Shaping a minibinder against an S-protein homolog

The target is an S-protein homolog from the fabids, a group of flowering plants, and the sequence used here may represent just one domain. The binding site is made mostly of loops, with small contributions from strands and a helix, and it mixes hydrophobic, polar and charged side chains.

Target sequence: MNQILILLFILLLTKTEAAWNSRHVEIINDLGLKTDLTIHCKSKDDDLGVHLLRFQESFWINFKLNILGGTLFFCSFQWPGNFHHLDVYNQERDNVPPKKCRTCSYKIRSDGGHRFNQEFQDFTDFFPWNKE

The binder is a helical miniprotein of 89 residues, and it starts as: MSLAEDVALYERLDERWLLEGLTQDEFERNEEAEARIIRAAGAELAYAILMRVIEAIGAGLPPENREKPDRFRREQEEDFEAYVRRQAQ

Predicted starting complex, target first:
């Protein structure tokens, strides 16, 4: 079978299979080549465990929203000399126009999270670390 | 698995999702059933099933507790309309 035809079929399947009712968070280590990032993410109902991310590696959270509007995922972020927290998904913040995201992708840098903005096609939305 | 079996599974898992939440395994099964329904019969069927489940859950609540499910239903309508526009591009 022709490789091009197989790839086109796969692309058509993935395009038609995209769901409207799921959400995704991507956490990307953008601290630098020599800095590993340790993350620990939780929701009200789930502990997603501790994960080590090398530079440019991603951790994905795939979920569906709470019908009552309270979906929250929050994470700790740790590397040498640093321990911080950030809410990476808040339904009241992130499922509301104009900055609603179906895939909420964060580059983690020393100053906080930098989220992908669909309008600018770049990581321009800044989220400072949670206080304390 | 037949379309009818996928519809029954999707409906059951949507109900569980909305009442209790889903485990990761149940989330994946629900997504797979949804995808099979979309391929076999179109996204409008999957959407109709979800809307029916939301309506049934809301109808089982006292009127004072219906605001959040009603908001959720409107959000799903908006999301589905956007999805349909993306598929047309």
């Amino acid at each position: 079978m022709n490789q091009i035809l197989i790839l086109l079929f796969i692309l058509l399947l993935t395009k038609t299979e995209a769901a409207w009712n799921s959400r995704h968070v991507e956490i990307i280590n953008d601290l630098g080549l020599k800095t590993d990032l340790t993350i620990h993410c939780k929701s009200k109902d789930d502990d997603l465990g501790v994960h080590l991310l090398r530079f440019q590696e991603s951790f994905w959270i795939n979920f569906k929203l709470n019908i009552l509007g309270g979906t929250l995922f929050f994470c700790s972020f740790q590397w040498p000399g640093n321990f911080h927290h950030l809410d990476v998904y808040n339904q009241e913040r992130d499922n509301v126009p104009p900055k609603k995201c179906r895939t909420c992708s964060y580059k983690i840098r020393s100053d906080g999270g930098h989220r992908f903005n669909q309008e600018f096609q770049d990581f321009t939305d800044f989220f400072p670390w949670n206080k304390e | 698995m037949s379309l009818a079996e996928d519809v029954a599974l999707y409906e059951r898992l949507d109900e569980r999702w909305l009442l209790e939440g889903l485990t990761q395994d149940e989330f994946e099964r629900n997504e797979e059933a949804e995808a099979r329904i979309i391929r076999a019969a179109g996204a409008e069927l999957a959407y109709a099933i979800l809307m029916r489940v939301i309506e049934a859950i809301g109808a089982g609540l006292p009127p004072e507790n219906r605001e959040k499910p009603d908001r959720f239903r409107r959000e799903q309508e908006e999301d589905f309309e956007a999805y349909v526009r993306r598929q047309a591009q």

At the outset, binder helices 1 and 2 lie along target Asn62 to Ile67, while helices 3 and 4 meet target Trp20. Helix 4 also reaches target Leu65 to Leu68 and the basic residues Arg23, Lys100 and Arg102. Every structure and every effect on binding described here is computed, not measured. Each round makes one or more replacements in the parent sequence, meaning the best design so far, and is judged against it.

Would L50I/Q76E be a step backward for this binder? Yes, predicted binding worsens sharply. In the parent, binder Gln76 on helix 4 hydrogen-bonds to target Trp20, and binder Leu50 on helix 3 grazes target Trp20 and Asn21. The variant cannot be placed reliably on the target, so there are no new contacts to inspect. Putting a charge where a neutral amide meets the tryptophan may be costly, as may a β-branched residue in a helix, but the two effects cannot be separated. Neither replacement is kept.

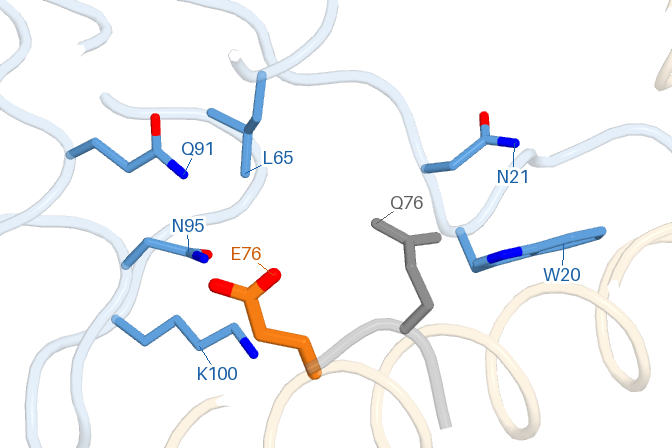
Q76E is laid onto the earlier design's pose, with the old side chain in gray, the new one in orange, and target residues including Trp20, Asn21 and Leu65 in blue. Each close-up shows one of several predicted models, with close polar atoms joined by dashes; the text follows the consensus of the predictions, so the two can differ.

Is binding gained or reduced with I38L? Reduced, according to the prediction. Binder Ile38 on helix 2 brushes target Trp20, whereas leucine makes no lasting contact. Elsewhere, binder Glu75 gains a hydrogen bond to target Asn95, and binder Arg86 stops resting against target Arg102. Isoleucine's shape may fit better beside the tryptophan, though so faint a contact is a thin explanation. Ile38 stays.

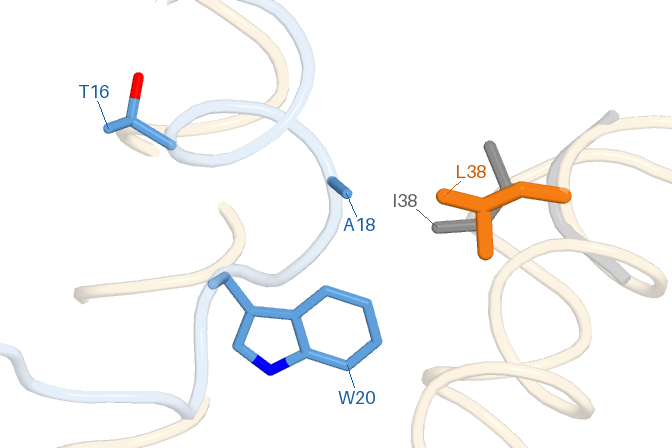
I38L is shown with target Thr16, Ala18 and Trp20.

Is binding impaired by D79L? Yes, it is predicted to be severely impaired. Binder Asp79 on helix 4 lies against target Trp20 and forms salt bridges with target Arg23 and Lys100. With leucine, no dependable bound arrangement emerges. Leucine could in principle cover the tryptophan, but it cannot pair with positive charges, which suggests that the carboxylate is what matters. The parent sequence is unchanged.

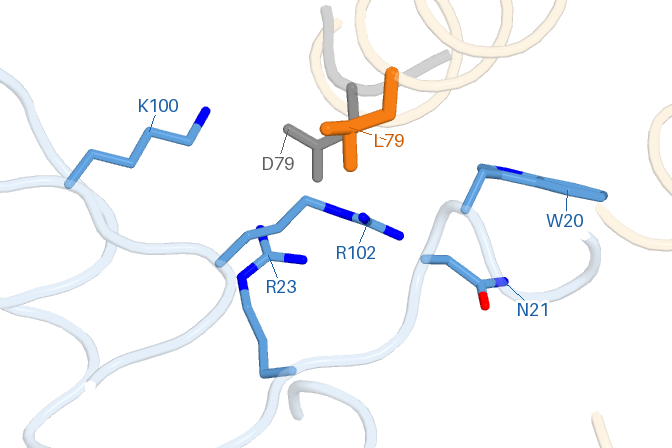
D79L appears among target Trp20, Arg23, Lys100 and Arg102.

Is F72L a good idea or a bad idea for binding? A bad idea, as computed affinity drops steeply. Binder Phe72 on helix 4 rests across target Leu65, Asn66 and Ile67, and the leucine variant finds no convincing position on the target. Both side chains are hydrophobic, so this loop probably needs the broad, flat surface of the ring as well. Phe72 is retained.

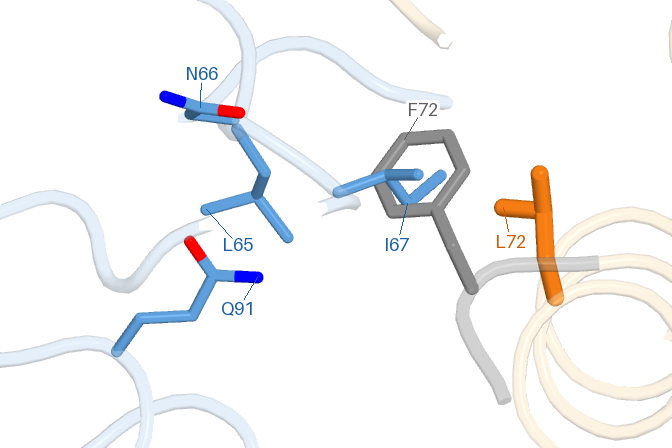
F72L is drawn beside target Leu65, Asn66 and Ile67.

Is Y47Q/L50Y likely to improve, impair or maintain binding? It is expected to impair binding greatly. On binder helix 3, Gln47 still meets target Trp20 as the tyrosine did, and Tyr50 presses on target Asn21, which the leucine only skimmed. However, the binder shifts, losing the hydrogen bonds from its Trp17 to the target Leu65 backbone and from its Gln76 to target Trp20. Added bulk at 50 or the missing ring at 47 could be responsible. Both replacements are dropped.

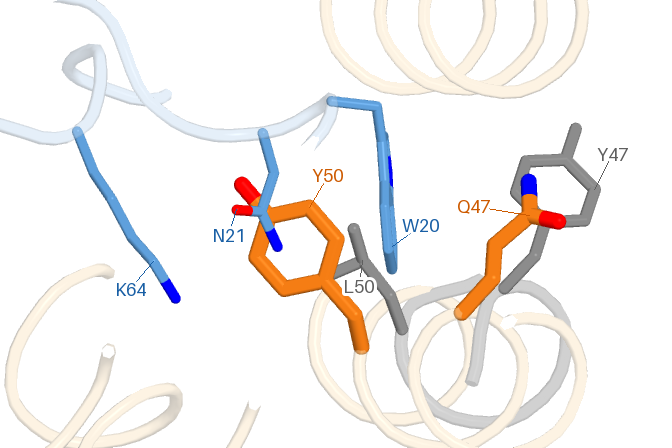
Y47Q/L50Y is shown with target Trp20, Asn21 and Lys64.

Would K68I set this binder back? No, the prediction is more like standing still. Binder Lys68 on helix 4 leans on target Leu68, and isoleucine touches both that residue and target Ile67. A hydrophobic side chain suits these neighbors, but lysine's long carbon chain may already do much the same job. With no clear gain, the parent sequence keeps Lys68.

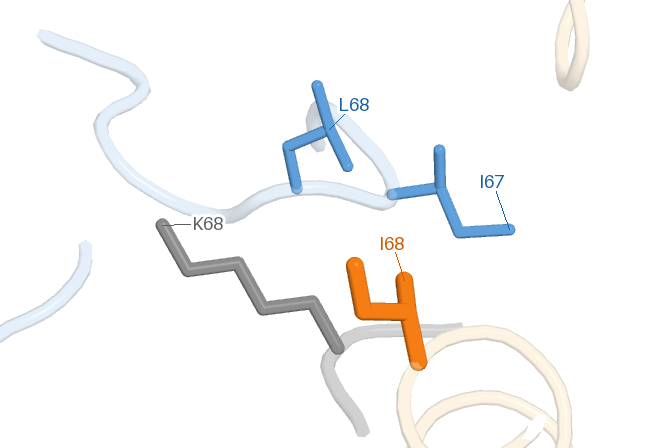
K68I appears next to target Ile67 and Leu68.

Does E75H bring a gain or a reduction in binding? A reduction, in the model. Binder Glu75 on helix 4 only just reaches target Asn95, while histidine forms a hydrogen bond to it, so the direct contacts do not explain the decline. One possibility is that removing a negative charge weakens attraction to the basic part of the site. Glu75 remains.

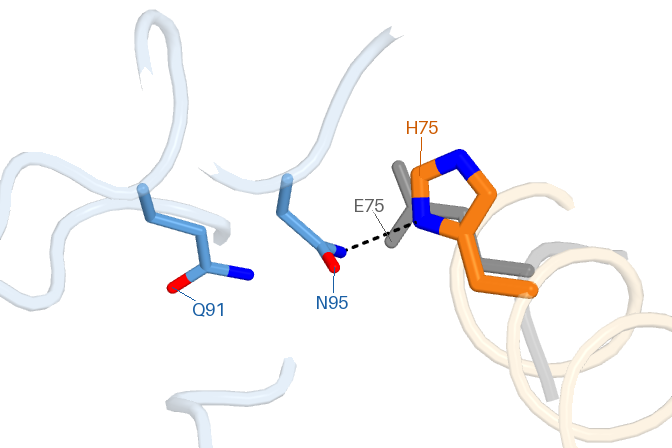
E75H is drawn with target Gln91 and Asn95.

Is binding impaired by W17L/P69Y? Not at all, predicted binding is enhanced. On binder helix 1, Leu17 keeps the contact with target Lys64 but gives up tryptophan's hydrogen bond to the target Leu65 backbone. On helix 4, Tyr69 touches target Ile67 as lightly as proline did. Binder Leu18 gains a backbone-to-backbone hydrogen bond with target Ile67, and binder Gln24 settles against target Asp46 with a backbone hydrogen bond. Meanwhile, the links from binder Glu34, Asp79 and Arg86 to target Asn21, Lys100 and Arg102, respectively, are lost.

A smaller residue at 17 may let helix 1 approach the target loop, and removing proline may steady helix 4, but neither replacement can be credited alone. Both are carried forward in the new parent sequence.

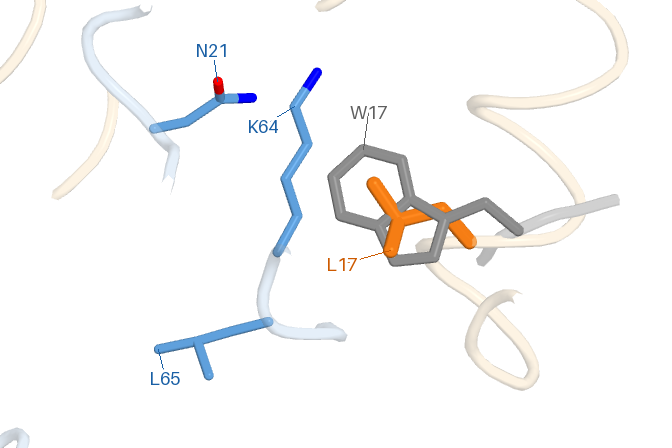
W17L is shown with target Asn21, Lys64 and Leu65.

Is L18V/R86F a good or a bad idea for binding? Neither, really, since modelled binding holds steady. Binder Val18 keeps both leucine's contact and its backbone hydrogen bond with target Ile67, a bond that needs no particular side chain. Near the end of helix 4, position 86 trades a glancing contact with target Ala18 for one with target Thr14, and binder Asn65 loses touch with target Leu68. The pair is not adopted.

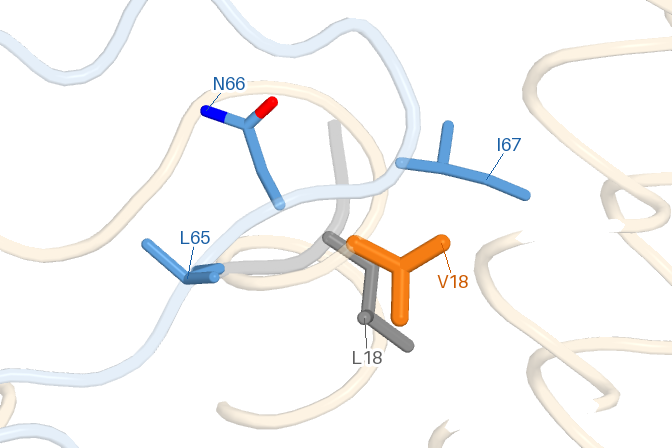
L18V appears alongside target Leu65, Asn66 and Ile67.

Should Y83F be expected to improve, impair or maintain binding? It is expected to maintain it. Binder Tyr83 on helix 4 lies against target Trp20, and phenylalanine does the same while also meeting target Ala18. The ring seems to be the useful part, with the hydroxyl adding little. The parent sequence keeps Tyr83.

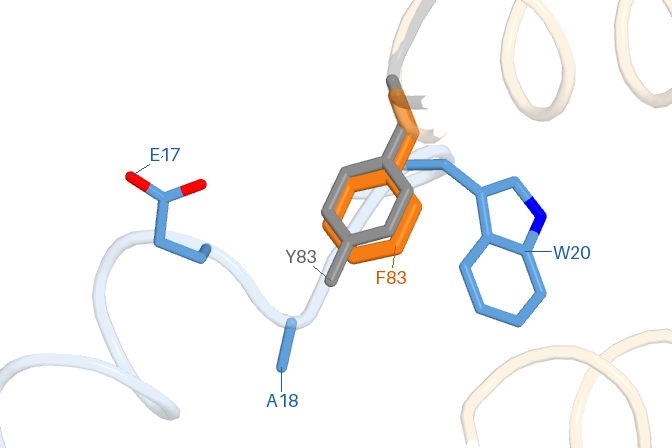
Y83F is drawn with target Glu17, Ala18 and Trp20.

Would F80M be a step backward? Yes, computed binding worsens. Binder position 80 on helix 4 contacts target Trp20 with either side chain, so the difference presumably lies in the quality of the fit. A flexible methionine may cover the indole less well than a rigid aromatic ring does. Phe80 stays.

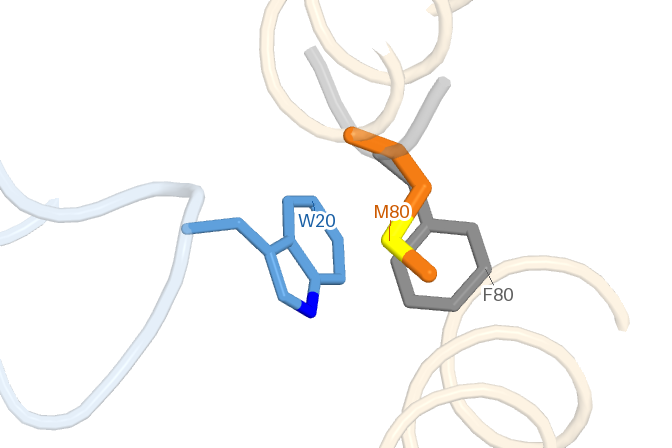
F80M is shown beside target Trp20.

Is binding gained or reduced with F72M? Predicted binding is reduced. Binder Phe72 spans target Leu65 to Ile67, whereas methionine sits farther along the loop, on target Ile67, Leu68 and Gly69. Binder Ile54, Leu61 and Asp79 pick up contacts, but the backbone bond from binder Leu18 to target Ile67 disappears, as do the salt bridge from binder Glu75 to target Arg23 and the contact of binder Asn65 with target Leu68. Together with F72L, this suggests that the ring seats the loop in a way these nonaromatic side chains cannot. Methionine is set aside.

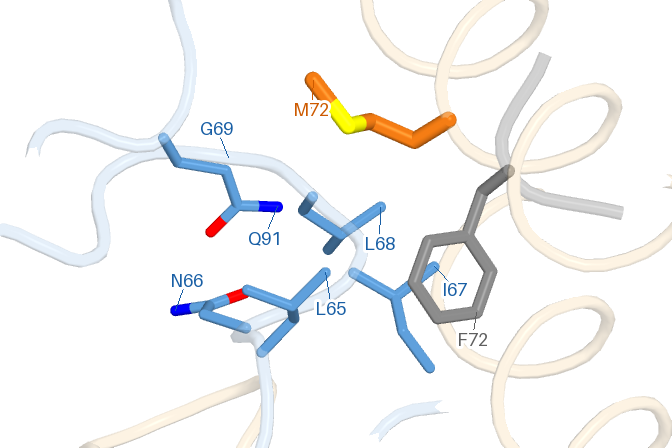
F72M appears with target Leu65 through Gly69 and Gln91.

Does Q24L/K68R impair binding? Yes, the model predicts that it does. Binder Gln24 on helix 2 contacts target Asp46 and Leu48, with a backbone hydrogen bond to Asp46 and another bond to the target Asn62 backbone. Leucine retains only the contact with Asp46. Binder Arg68 leans on target Leu68 as lysine did. The lost interactions at 24 are the likelier cause, although this round does not isolate them. Neither replacement goes forward.

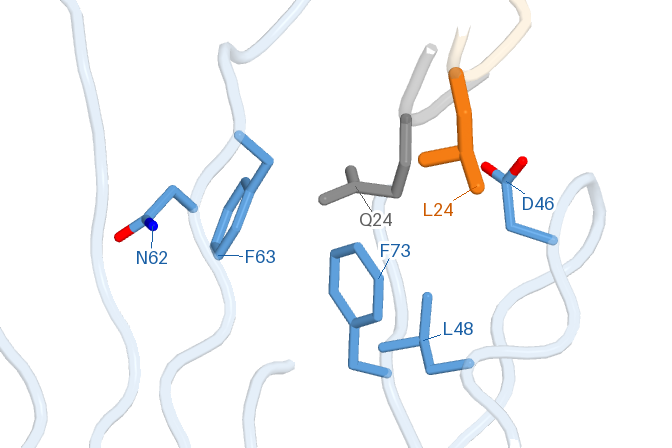
Q24L is drawn among target Asp46, Leu48, Asn62, Phe63 and Phe73.

Is Y69F a good idea or a bad one? Neither, as predicted affinity stays about level. Both rings at binder position 69 merely skim target Ile67, and a new hydrogen bond from binder Asn30 to target Lys64 brings no clear benefit. The hydroxyl appears dispensable, but Tyr69 remains in the parent sequence.

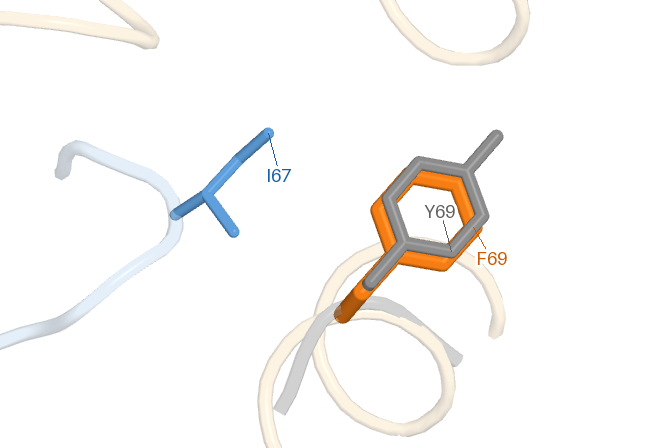
Y69F is shown next to target Ile67.

Is R39K likely to improve, impair or maintain binding? Binding is predicted to be maintained. Binder Arg39 on helix 2 has only a faint contact with target Leu13, and lysine has no persistent partner. Binder Glu34 also comes to rest against target Trp20. Keeping the same charge at the edge of the interface probably disturbs little. The parent sequence stands.

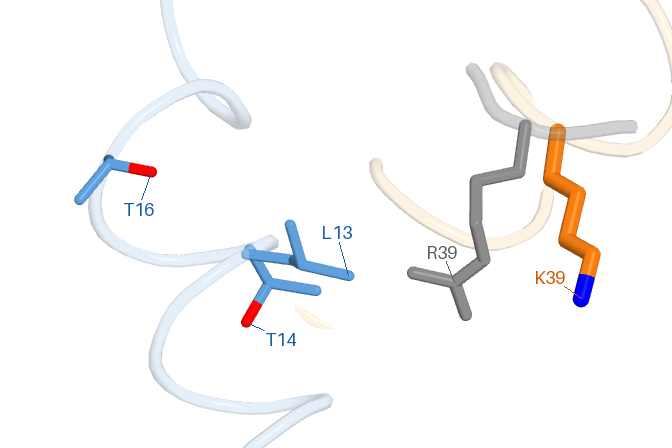
R39K appears with target Leu13, Thr14 and Thr16.

Would F80S move this binder backward? Yes, and by a long way in the prediction. Serine still touches target Trp20, but the binder changes position. Its Glu31 and Glu34 lose their salt bridges to target Lys64, and its Gln24 no longer rests on target Asp46. New links from binder Asp14 and Asn30 to target Lys64, and from binder Leu19 to target Asn66, do not compensate. With methionine worse and serine far worse, position 80 seems to need a large hydrophobic surface, preferably a ring. Phe80 is kept.

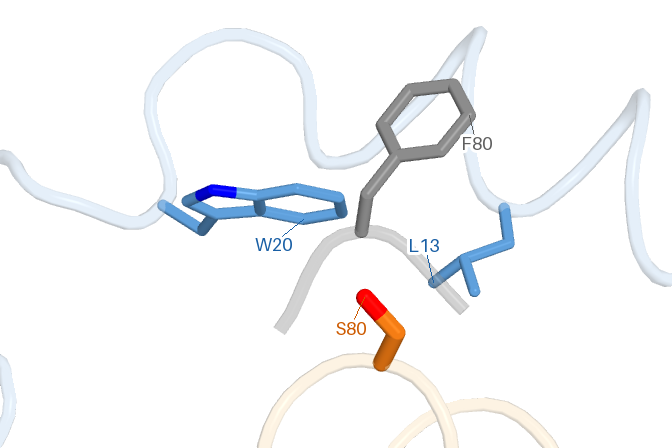
F80S is shown with target Leu13 and Trp20, with the old binder laid onto the new pose.

Is binding gained or reduced with E75K/Y83K? Greatly reduced, as modelled. In the current parent, binder Glu75 forms salt bridges with target Arg23 and Lys100 and a hydrogen bond to target Asn95, while binder Tyr83 covers target Trp20. The variant yields no trustworthy complex. Lysines facing a basic patch would plausibly be repelled, and the tryptophan also loses an aromatic neighbor, but the share due to each replacement is unknown. Both are discarded.

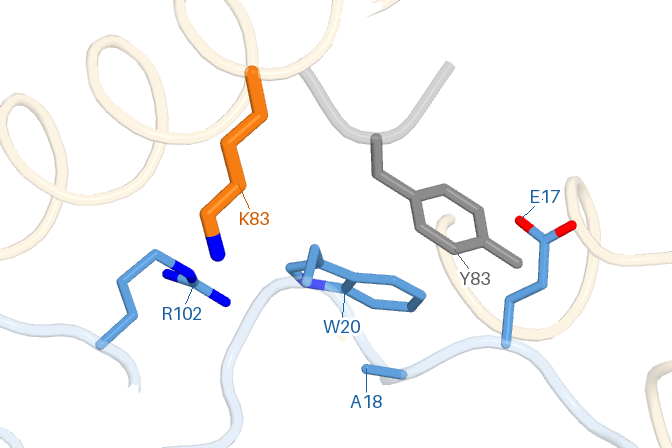
Y83K is laid onto the earlier design's pose, near target Glu17, Ala18, Trp20 and Arg102.

Is binding impaired by E34Q? On the contrary, it is predicted to be enhanced. Binder Glu34 on helix 2 forms a salt bridge with target Lys64, while glutamine hydrogen-bonds to both target Lys64 and Asn21. Binder Tyr83 gains contact with target Ala19, and binder Glu31 loses its own salt bridge to target Lys64. An amide can both donate and accept hydrogen bonds, which may suit a position between a lysine and an asparagine. E34Q joins the parent sequence.

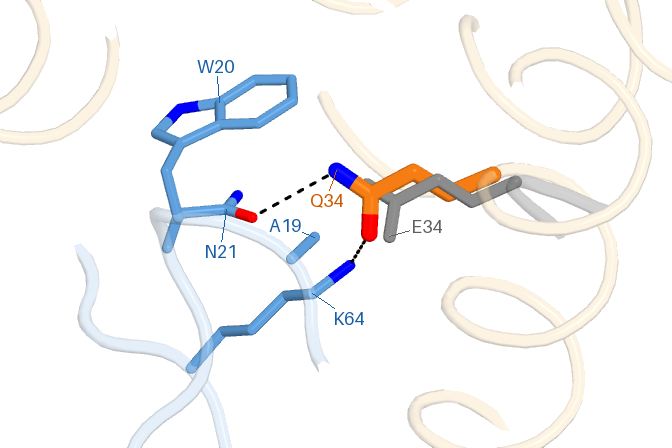
E34Q is drawn with target Ala19, Trp20, Asn21 and Lys64.

Is I54L a good idea or a bad idea for binding? A good idea, since computed affinity rises. Binder Ile54 on helix 3 has no stable target contact, but leucine nestles against target Ile67. Its branch point lies farther from the backbone, which may help it fit this hydrophobic partner. Binder Asn30 gains a hydrogen bond to target Lys64 and binder Tyr83 reaches target Glu17, while binder Glu20 and Ile57 lose their links to target Lys44 and Ile67, respectively. The replacement is kept.

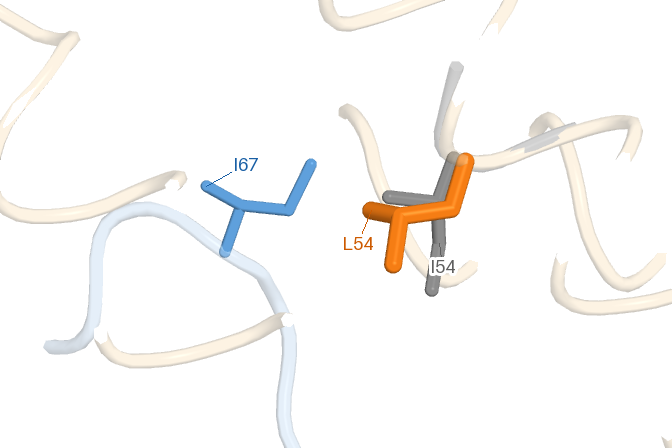
I54L is shown beside target Ile67.

The best design overall carries W17L/E34Q/I54L/P69Y. Its predicted binding is far better than that of the starting design, and its interface is modelled with confidence.

Final sequence: MSLAEDVALYERLDERLLLEGLTQDEFERNEEAQARIIRAAGAELAYAILMRVLEAIGAGLPPENREKYDRFRREQEEDFEAYVRRQAQ

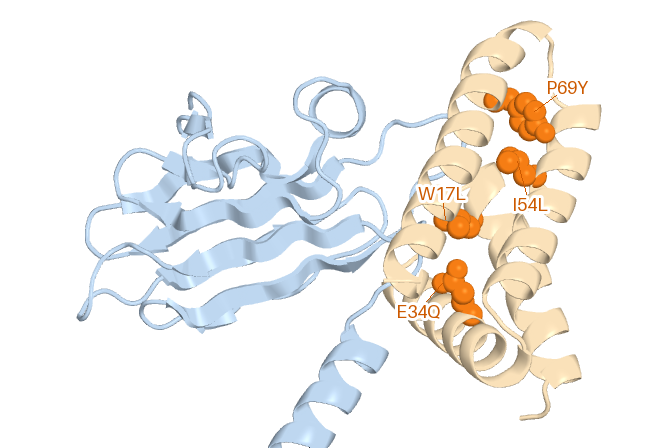
The whole final complex is shown with the target in pale blue, the binder in pale orange, and the side chains that differ from the start as orange spheres.

The predictions favor a binder that covers two hydrophobic features of this target. Around target Trp20, they favor phenylalanine at binder position 80 and an aromatic ring, tyrosine or phenylalanine, at 83. Binder Tyr47, Leu50 and the hydrogen-bonding Gln76 complete that enclosure, though they are tested only in paired replacements, and nearby position 38 does better with isoleucine than leucine. Along the target loop around Ile67, the favored binder residues are phenylalanine at 72 and leucine at 54, with a backbone hydrogen bond from position 18 and with Leu17 and Tyr69 taken together.

The polar preferences depend on location. Acidic side chains at binder positions 75 and 79 suit the basic patch of target Arg23, Lys100 and Arg102, whereas a neutral amide is favored at 34, between target Asn21 and Lys64, and probably at 24, beside target Asp46. Binder positions 18, 39, 68, 69 and 86 tolerate some variation. The predictions argue against giving up the rings at 72 and 80 or the negative charges at 75 and 79, even when a replacement appears to add a contact.